# Antibody Fv designs against the molybdopterin converting factor small subunit from Desulfosporosinus

Target sequence: MGSPIRNGGHIRLAIETLKGETDVRVTIKLFATFRDGRFKVEERELSEGTCVLDIIQPLNIKPEEIAICLLNGKDAKEHTVLKDGDTLALFPPVGGG

Starting Fv, numbered sequentially along each chain: VH: EVQLVESGGGLVQPGGSLRLSCAASGYTFTDYDIHWVRQAPGKGLEWIGGIDTYNGDTIFSPKFKGRFTISADTSKNTAYLQMNSLRAEDTAVYYCARTGGSHMFAYWGQGTLVTVSS VL: DIQMTQSPSSLSASVGDRVTITCRASSSDYYSIFHWYQQKPGKAPKLLIYSTDNLKSGVPSRFSGSRSGTDFTLTISSLQPEDFATYYCQQHNYLTGLSTFGQGTKVEIK

All structures and binding outcomes here come from computational prediction, not measurement.

## The light-chain contacts and heavy CDR-H1

Would one anticipate the light Y30K, light K56Q variant to bind the target less well than the starting design?

Prediction: Yes, far weaker binding is anticipated. Light Tyr30 in CDR-L1 lies against target Glu78 and hydrogen-bonds through its backbone to target His79, while light Lys56 in CDR-L2 forms a salt bridge with target Glu48. The variant has no reliable pose. Neutral glutamine cannot keep that salt bridge, a plausible cause, though neither mutation is tested alone.

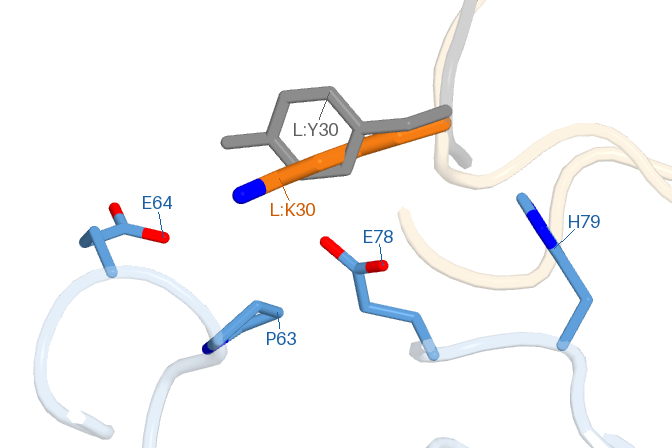
Light Y30K overlaid on the earlier pose, with the old side chain gray, the new one orange, and target Pro63, Glu64, Glu78 and His79 blue. In every panel, a dashed line is a polar contact in that particular model; the text goes by what most predictions agree on, which may be fewer bonds.

What would you expect if heavy D31S and heavy H103G were applied to the starting design?

Prediction: Expect much weaker binding. Heavy Asp31 in CDR-H1 only grazes target Gly9, and heavy His103 in CDR-H3 only grazes target Asp54, yet no dependable pose remains. Such faint contacts do not explain the loss, although glycine might loosen CDR-H3.

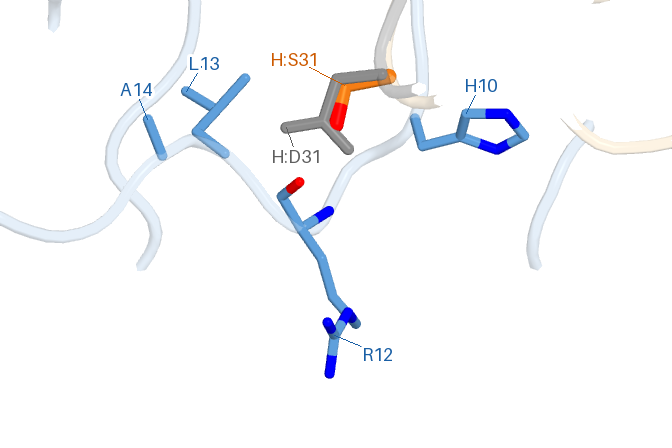
Heavy D31S overlaid on the earlier pose, near target His10, Arg12, Leu13 and Ala14.

Can heavy D57G with light Y50H be regarded as beneficial for predicted engagement of the target?

Prediction: No, the pair is strongly detrimental. Heavy Asp57 in CDR-H2 has no consistent target contact. Light Tyr50, a framework residue, hydrogen-bonds to target Glu48 and rests against target Glu48, Gly49 and Val81. The variant finds no convincing placement, perhaps because histidine's smaller ring covers this patch poorly.

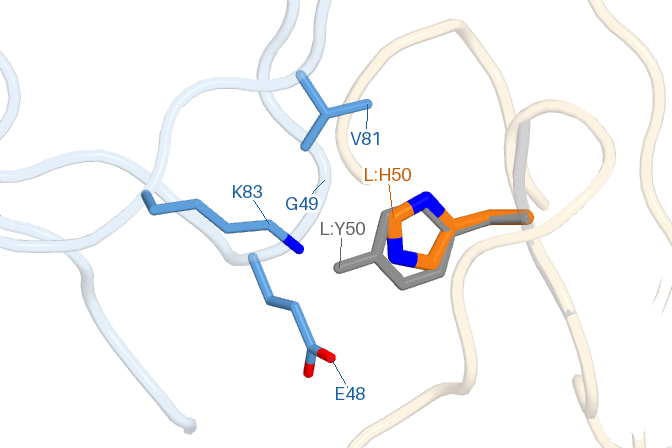
Light Y50H overlaid on the earlier pose, beside target Glu48, Gly49, Val81 and Lys83.

## Heavy CDR-H3 and the target loop around Glu48

Is the heavy S102W, light Y50T variant predicted to be a weaker or stronger partner for the target?

Prediction: Much weaker, it appears. Heavy Ser102 hydrogen-bonds to the backbone of target Gly49 through both its side chain and its main chain, and its main chain also bonds to target Asp54. Tryptophan may crowd this close fit, while threonine removes the ring of light Tyr50. Either could explain why the pose becomes uncertain.

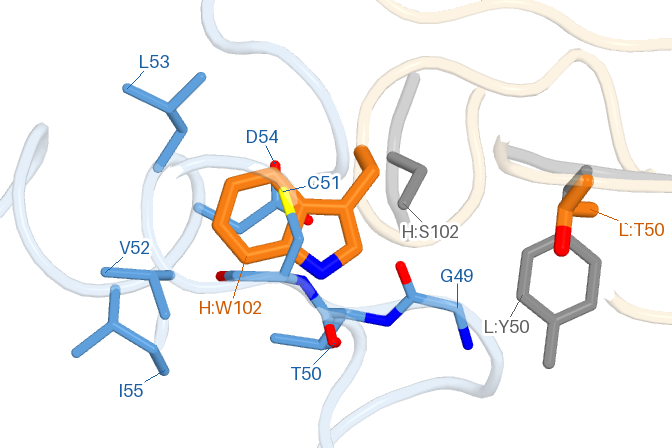
Heavy S102W and light Y50T overlaid on the earlier pose, along target Gly49 through Ile55.

Where does the heavy I51L, heavy G101D variant stand in predicted binding relative to the running best, still the starting design?

Prediction: Far behind it. Heavy Ile51 in CDR-H2 makes no lasting target contact, but the backbone of heavy Gly101 hydrogen-bonds to target Ser47 and to the backbone of target Glu48. No trustworthy pose emerges. Aspartate plausibly brings unwelcome bulk and negative charge to an already acidic loop.

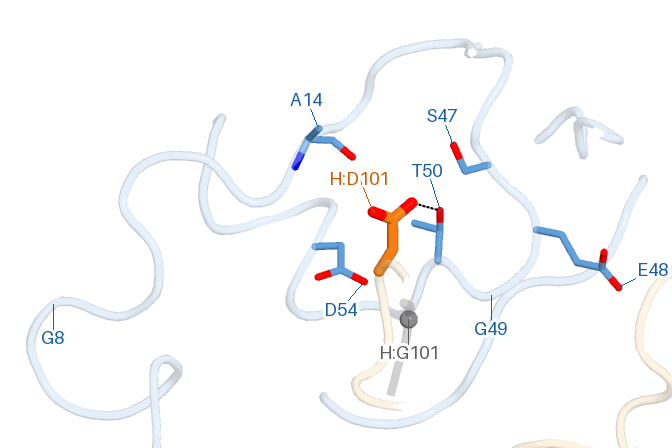
Heavy G101D near target Ser47, Glu48, Gly49 and Asp54.

Would one anticipate the heavy G100L, light K56R variant to bind less well than the running best?

Prediction: Yes, far weaker binding is anticipated. Heavy Gly100 brushes target Ser47 and Glu48, and light Lys56 pairs with that same glutamate. The variant cannot be placed with confidence. Arginine keeps the positive charge, so leucine's bulk or arginine's different shape may be responsible.

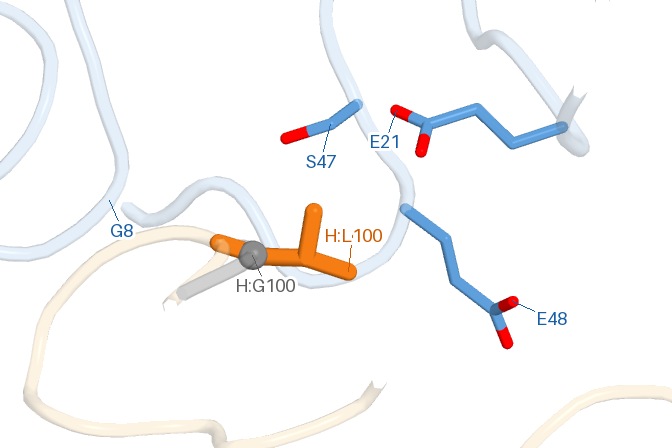
Heavy G100L overlaid on the earlier pose, near target Glu21, Ser47 and Glu48.

## CDR-H3, CDR-L1 and the target's helical patches

What would you expect if heavy H103R and light Y30S were applied to the running best?

Prediction: Expect stronger binding, probably. Where heavy His103 only skimmed target Asp54, the longer arginine hydrogen-bonds to target Gln57. Light Ser30 gives up the tyrosine's contacts and just brushes target Leu53, Pro63 and Glu78.

The pose shifts: light Ser51 gains a hydrogen bond to the backbone of target His79, while heavy Gly101 loses its bond to target Ser47 and heavy Met104 leaves target Glu48. Arginine's reach may help, but the credit belongs to the pair. Both mutations carry forward into the new running best.

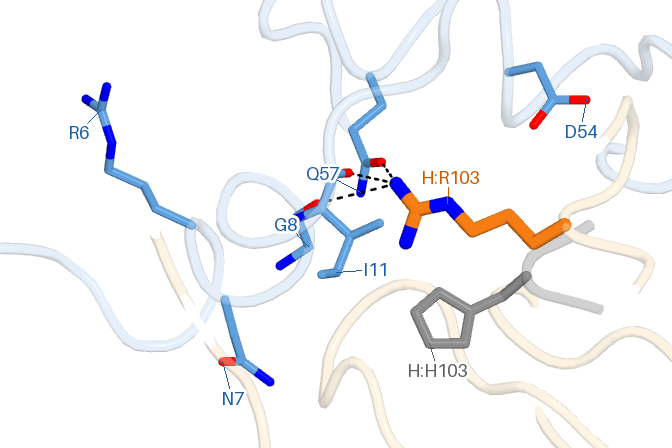
Heavy H103R among target Arg6, Ile11, Asp54 and Gln57.

Can heavy D57Q with light Y50Q be regarded as beneficial for predicted engagement?

Prediction: No, the pair is highly detrimental, leaving no credible pose. Heavy Asp57 still has no regular target contact, so suspicion falls on light position 50. Glutamine can donate a hydrogen bond, but lacks the flat ring that tyrosine lays across target Glu48, Gly49 and Val81.

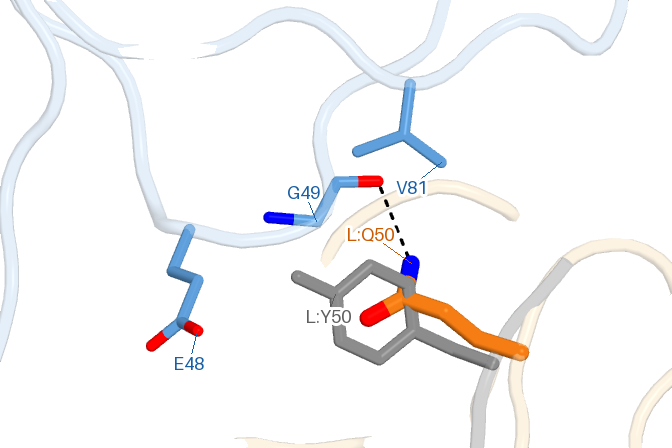
Light Y50Q beside target Glu48, Gly49 and Val81.

Is the heavy Y54N, heavy R103H variant predicted to be a weaker or stronger partner?

Prediction: Far weaker, it appears. Heavy Tyr54 in CDR-H2 lies against target Arg12, and heavy Arg103 bonds to target Gln57. Shortening both side chains leaves the placement unresolved. The starting design has a defined pose with heavy His103, so losing the tyrosine may well contribute.

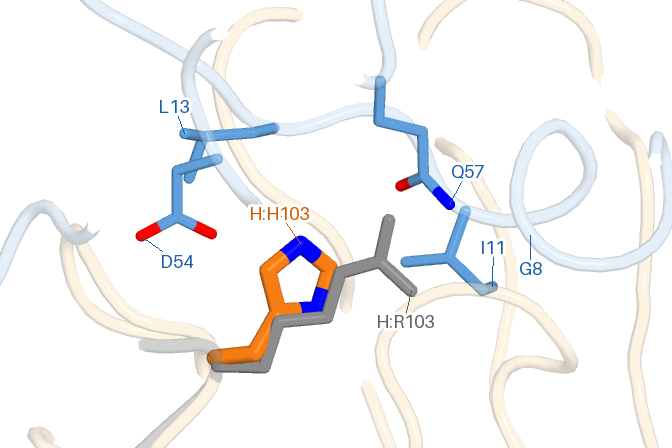
Heavy R103H overlaid on the earlier pose, near target Ile11, Asp54 and Gln57.

Where does the heavy D57N, light S30K variant stand relative to the running best in predicted binding?

Prediction: Ahead of it. Heavy Asn57, like the aspartate, has no steady hold on the target. Light Lys30 packs against target Pro63 and Glu78, which serine only grazed, and light Tyr31 gains packing against target Glu64. A long, positive side chain plausibly suits these acidic surroundings, although the mutations are not separated.

Both are kept in the new running best. Light Lys30 also appears in the first variant, which points toward light K56Q as the trouble there, though the backgrounds differ.

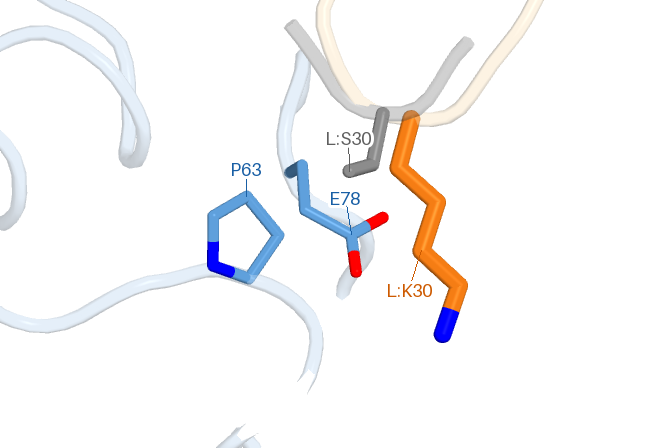
Light S30K beside target Pro63 and Glu78.

## The light-chain face and the heavy-chain rim

Would one anticipate the heavy Y32V, light Y50K variant to bind less well than the running best?

Prediction: Yes, much weaker binding is anticipated. Heavy position 32 in CDR-H1 trades faint contacts with target Ile15 and Ser47 for one with target Arg12. Light Lys50 forms a salt bridge with target Glu48 and still meets target Gly49, but loses tyrosine's packing on target Val81.

In the shifted pose, both light Lys56 and the backbone of heavy Gly101 let go of target Glu48. The new salt bridge thus seems to replace an existing one, at the cost of other contacts.

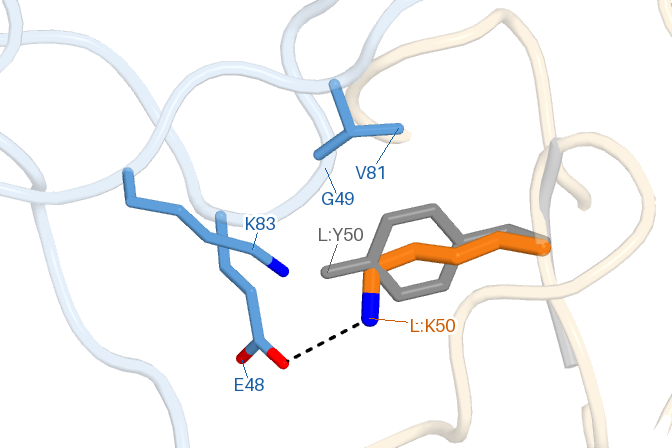
Light Y50K near target Glu48, Gly49, Val81 and Lys83.

What would you expect if light I33M and light L55H were applied to the running best?

Prediction: Expect far weaker binding. Light Ile33 in CDR-L1 sits against target Cys51 and His79, whereas methionine keeps only the histidine contact. Light position 55 in CDR-L2 skims target Glu48 before and after. The pose moves, and light Tyr50 loses its hydrogen bond to that glutamate. Branched isoleucine may fit better, but these modest changes only partly explain so large a drop.

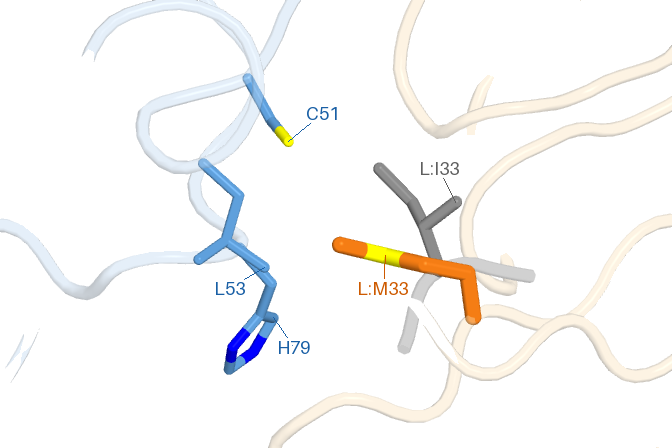
Light I33M near target Cys51, Leu53 and His79.

Can heavy Y107M with light Y31N be regarded as beneficial for predicted engagement?

Prediction: No, the pair is detrimental. Heavy Tyr107 in CDR-H3 leans on target Glu21, a contact methionine does not sustain. Light Tyr31 covers target Pro63 and Glu64 and hydrogen-bonds to the latter, while the shorter asparagine merely brushes target Leu53 and Pro63.

As the pose shifts, heavy Asp31 gains a backbone hydrogen bond to target Arg6, but light Tyr50 loses its bond and packing with target Glu48. The gain apparently cannot offset the lost aromatic contacts.

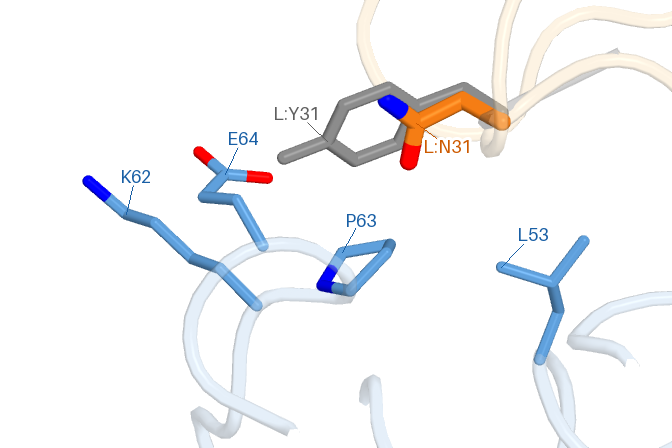
Light Y31N near target Leu53, Lys62, Pro63 and Glu64.

Is the heavy S102K, light N54I variant predicted to be a weaker or stronger partner?

Prediction: Much weaker, it appears. Heavy Lys102 keeps the main-chain bonds to target Gly49 and Asp54 but loses serine's side-chain bond, reaching instead to target Cys51 and the backbone of target His79. In CDR-L2, light Asn54 packs against target Val81 and hydrogen-bonds to target Lys83. Isoleucine cannot make that bond and scarcely meets the valine.

The pose changes, bringing hydrogen bonds from heavy Tyr32 and Arg98 to target Ser47. However, light Lys30 loses target Pro63 and Glu78, and light Tyr31 also leaves the proline. The heavy chain's gains seem to come at the light chain's expense.

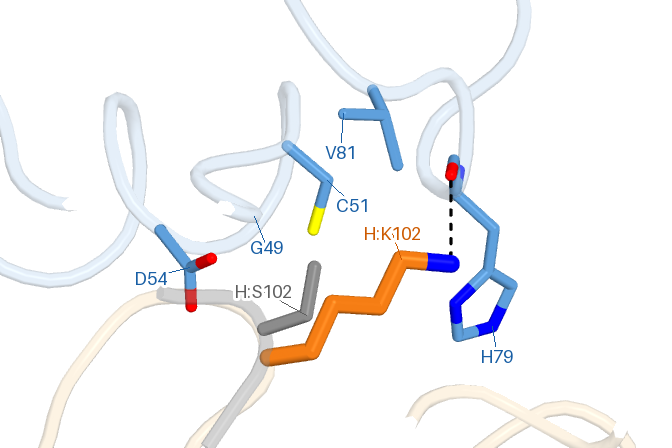
Heavy S102K among target Gly49, Cys51, Asp54, His79 and Val81.

Where does the heavy D31T, heavy D33A variant stand relative to the running best in predicted binding?

Prediction: Ahead of it. In CDR-H1, heavy Asp31 grazes target Arg12 and Ala14, while threonine grazes target Glu16. Heavy position 33 has no consistent target contact either way. The contacts do not explain the gain, though shedding two negative charges may suit a largely acidic site. Both mutations are kept.

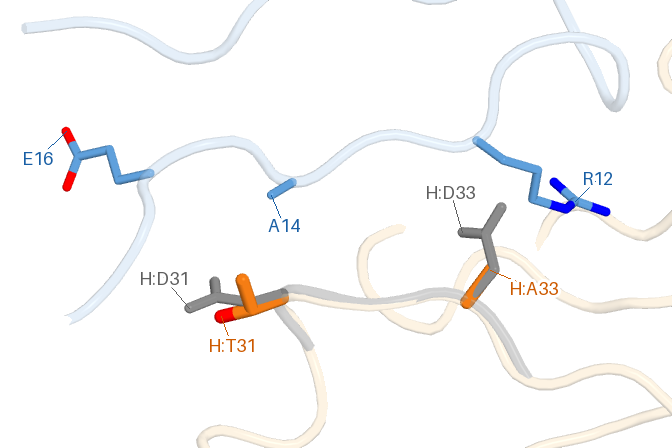
Heavy D31T and D33A, with the old binder overlaid on the new pose, near target Arg12, Ala14 and Glu16.

## The whole interface

The best design overall carries heavy D31T, D33A, D57N and H103R, plus light Y30K. It has a confidently modelled interface and is predicted to bind far better than the starting design.

Final sequence: VH: EVQLVESGGGLVQPGGSLRLSCAASGYTFTTYAIHWVRQAPGKGLEWIGGIDTYNGNTIFSPKFKGRFTISADTSKNTAYLQMNSLRAEDTAVYYCARTGGSRMFAYWGQGTLVTVSS VL: DIQMTQSPSSLSASVGDRVTITCRASSSDKYSIFHWYQQKPGKAPKLLIYSTDNLKSGVPSRFSGSRSGTDFTLTISSLQPEDFATYYCQQHNYLTGLSTFGQGTKVEIK

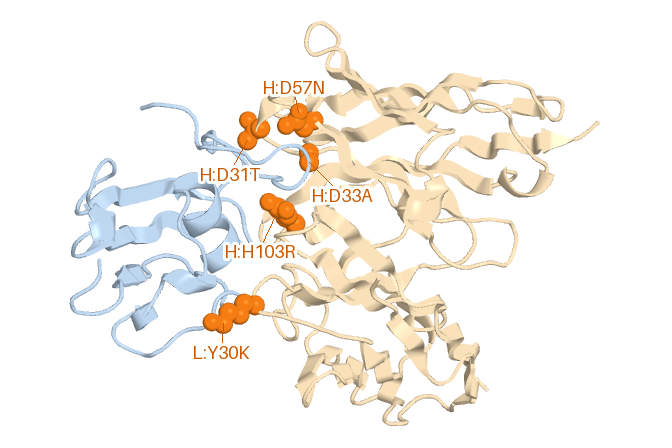
The final complex, with the target pale blue, the binder pale orange, and side chains that differ from the start as orange spheres.

Because every variant changes two residues, preferences at single positions are inferences. The predictions favor a firm hold on target Glu48 and Gly49, using the ring of light Tyr50, the charge of light Lys56, hydrogen bonds from light Ser57, and small residues at heavy Gly101 and Ser102.

Around that center, they favor long, positive side chains. Heavy Arg98 pairs with target Glu21, light Lys30 lies against target Pro63 and Glu78, and heavy Arg103 reaches target His10, Ile11 and Gln57. Tyrosines suit the helical patches, with light Tyr31 at target Pro63 and Glu64, and light Tyr94 at target Leu53, Asp54 and Gln57. Light Ile33 and Ser51 supply packing and a hydrogen bond at target His79, while polar light Asn54 serves target Val81 and Lys83.

The predictions favor neutral residues over aspartate at heavy 31, 33 and 57. They argue against replacing light Tyr50 or Lys56, enlarging heavy positions 100 to 102, or gaining a new contact at the cost of established ones.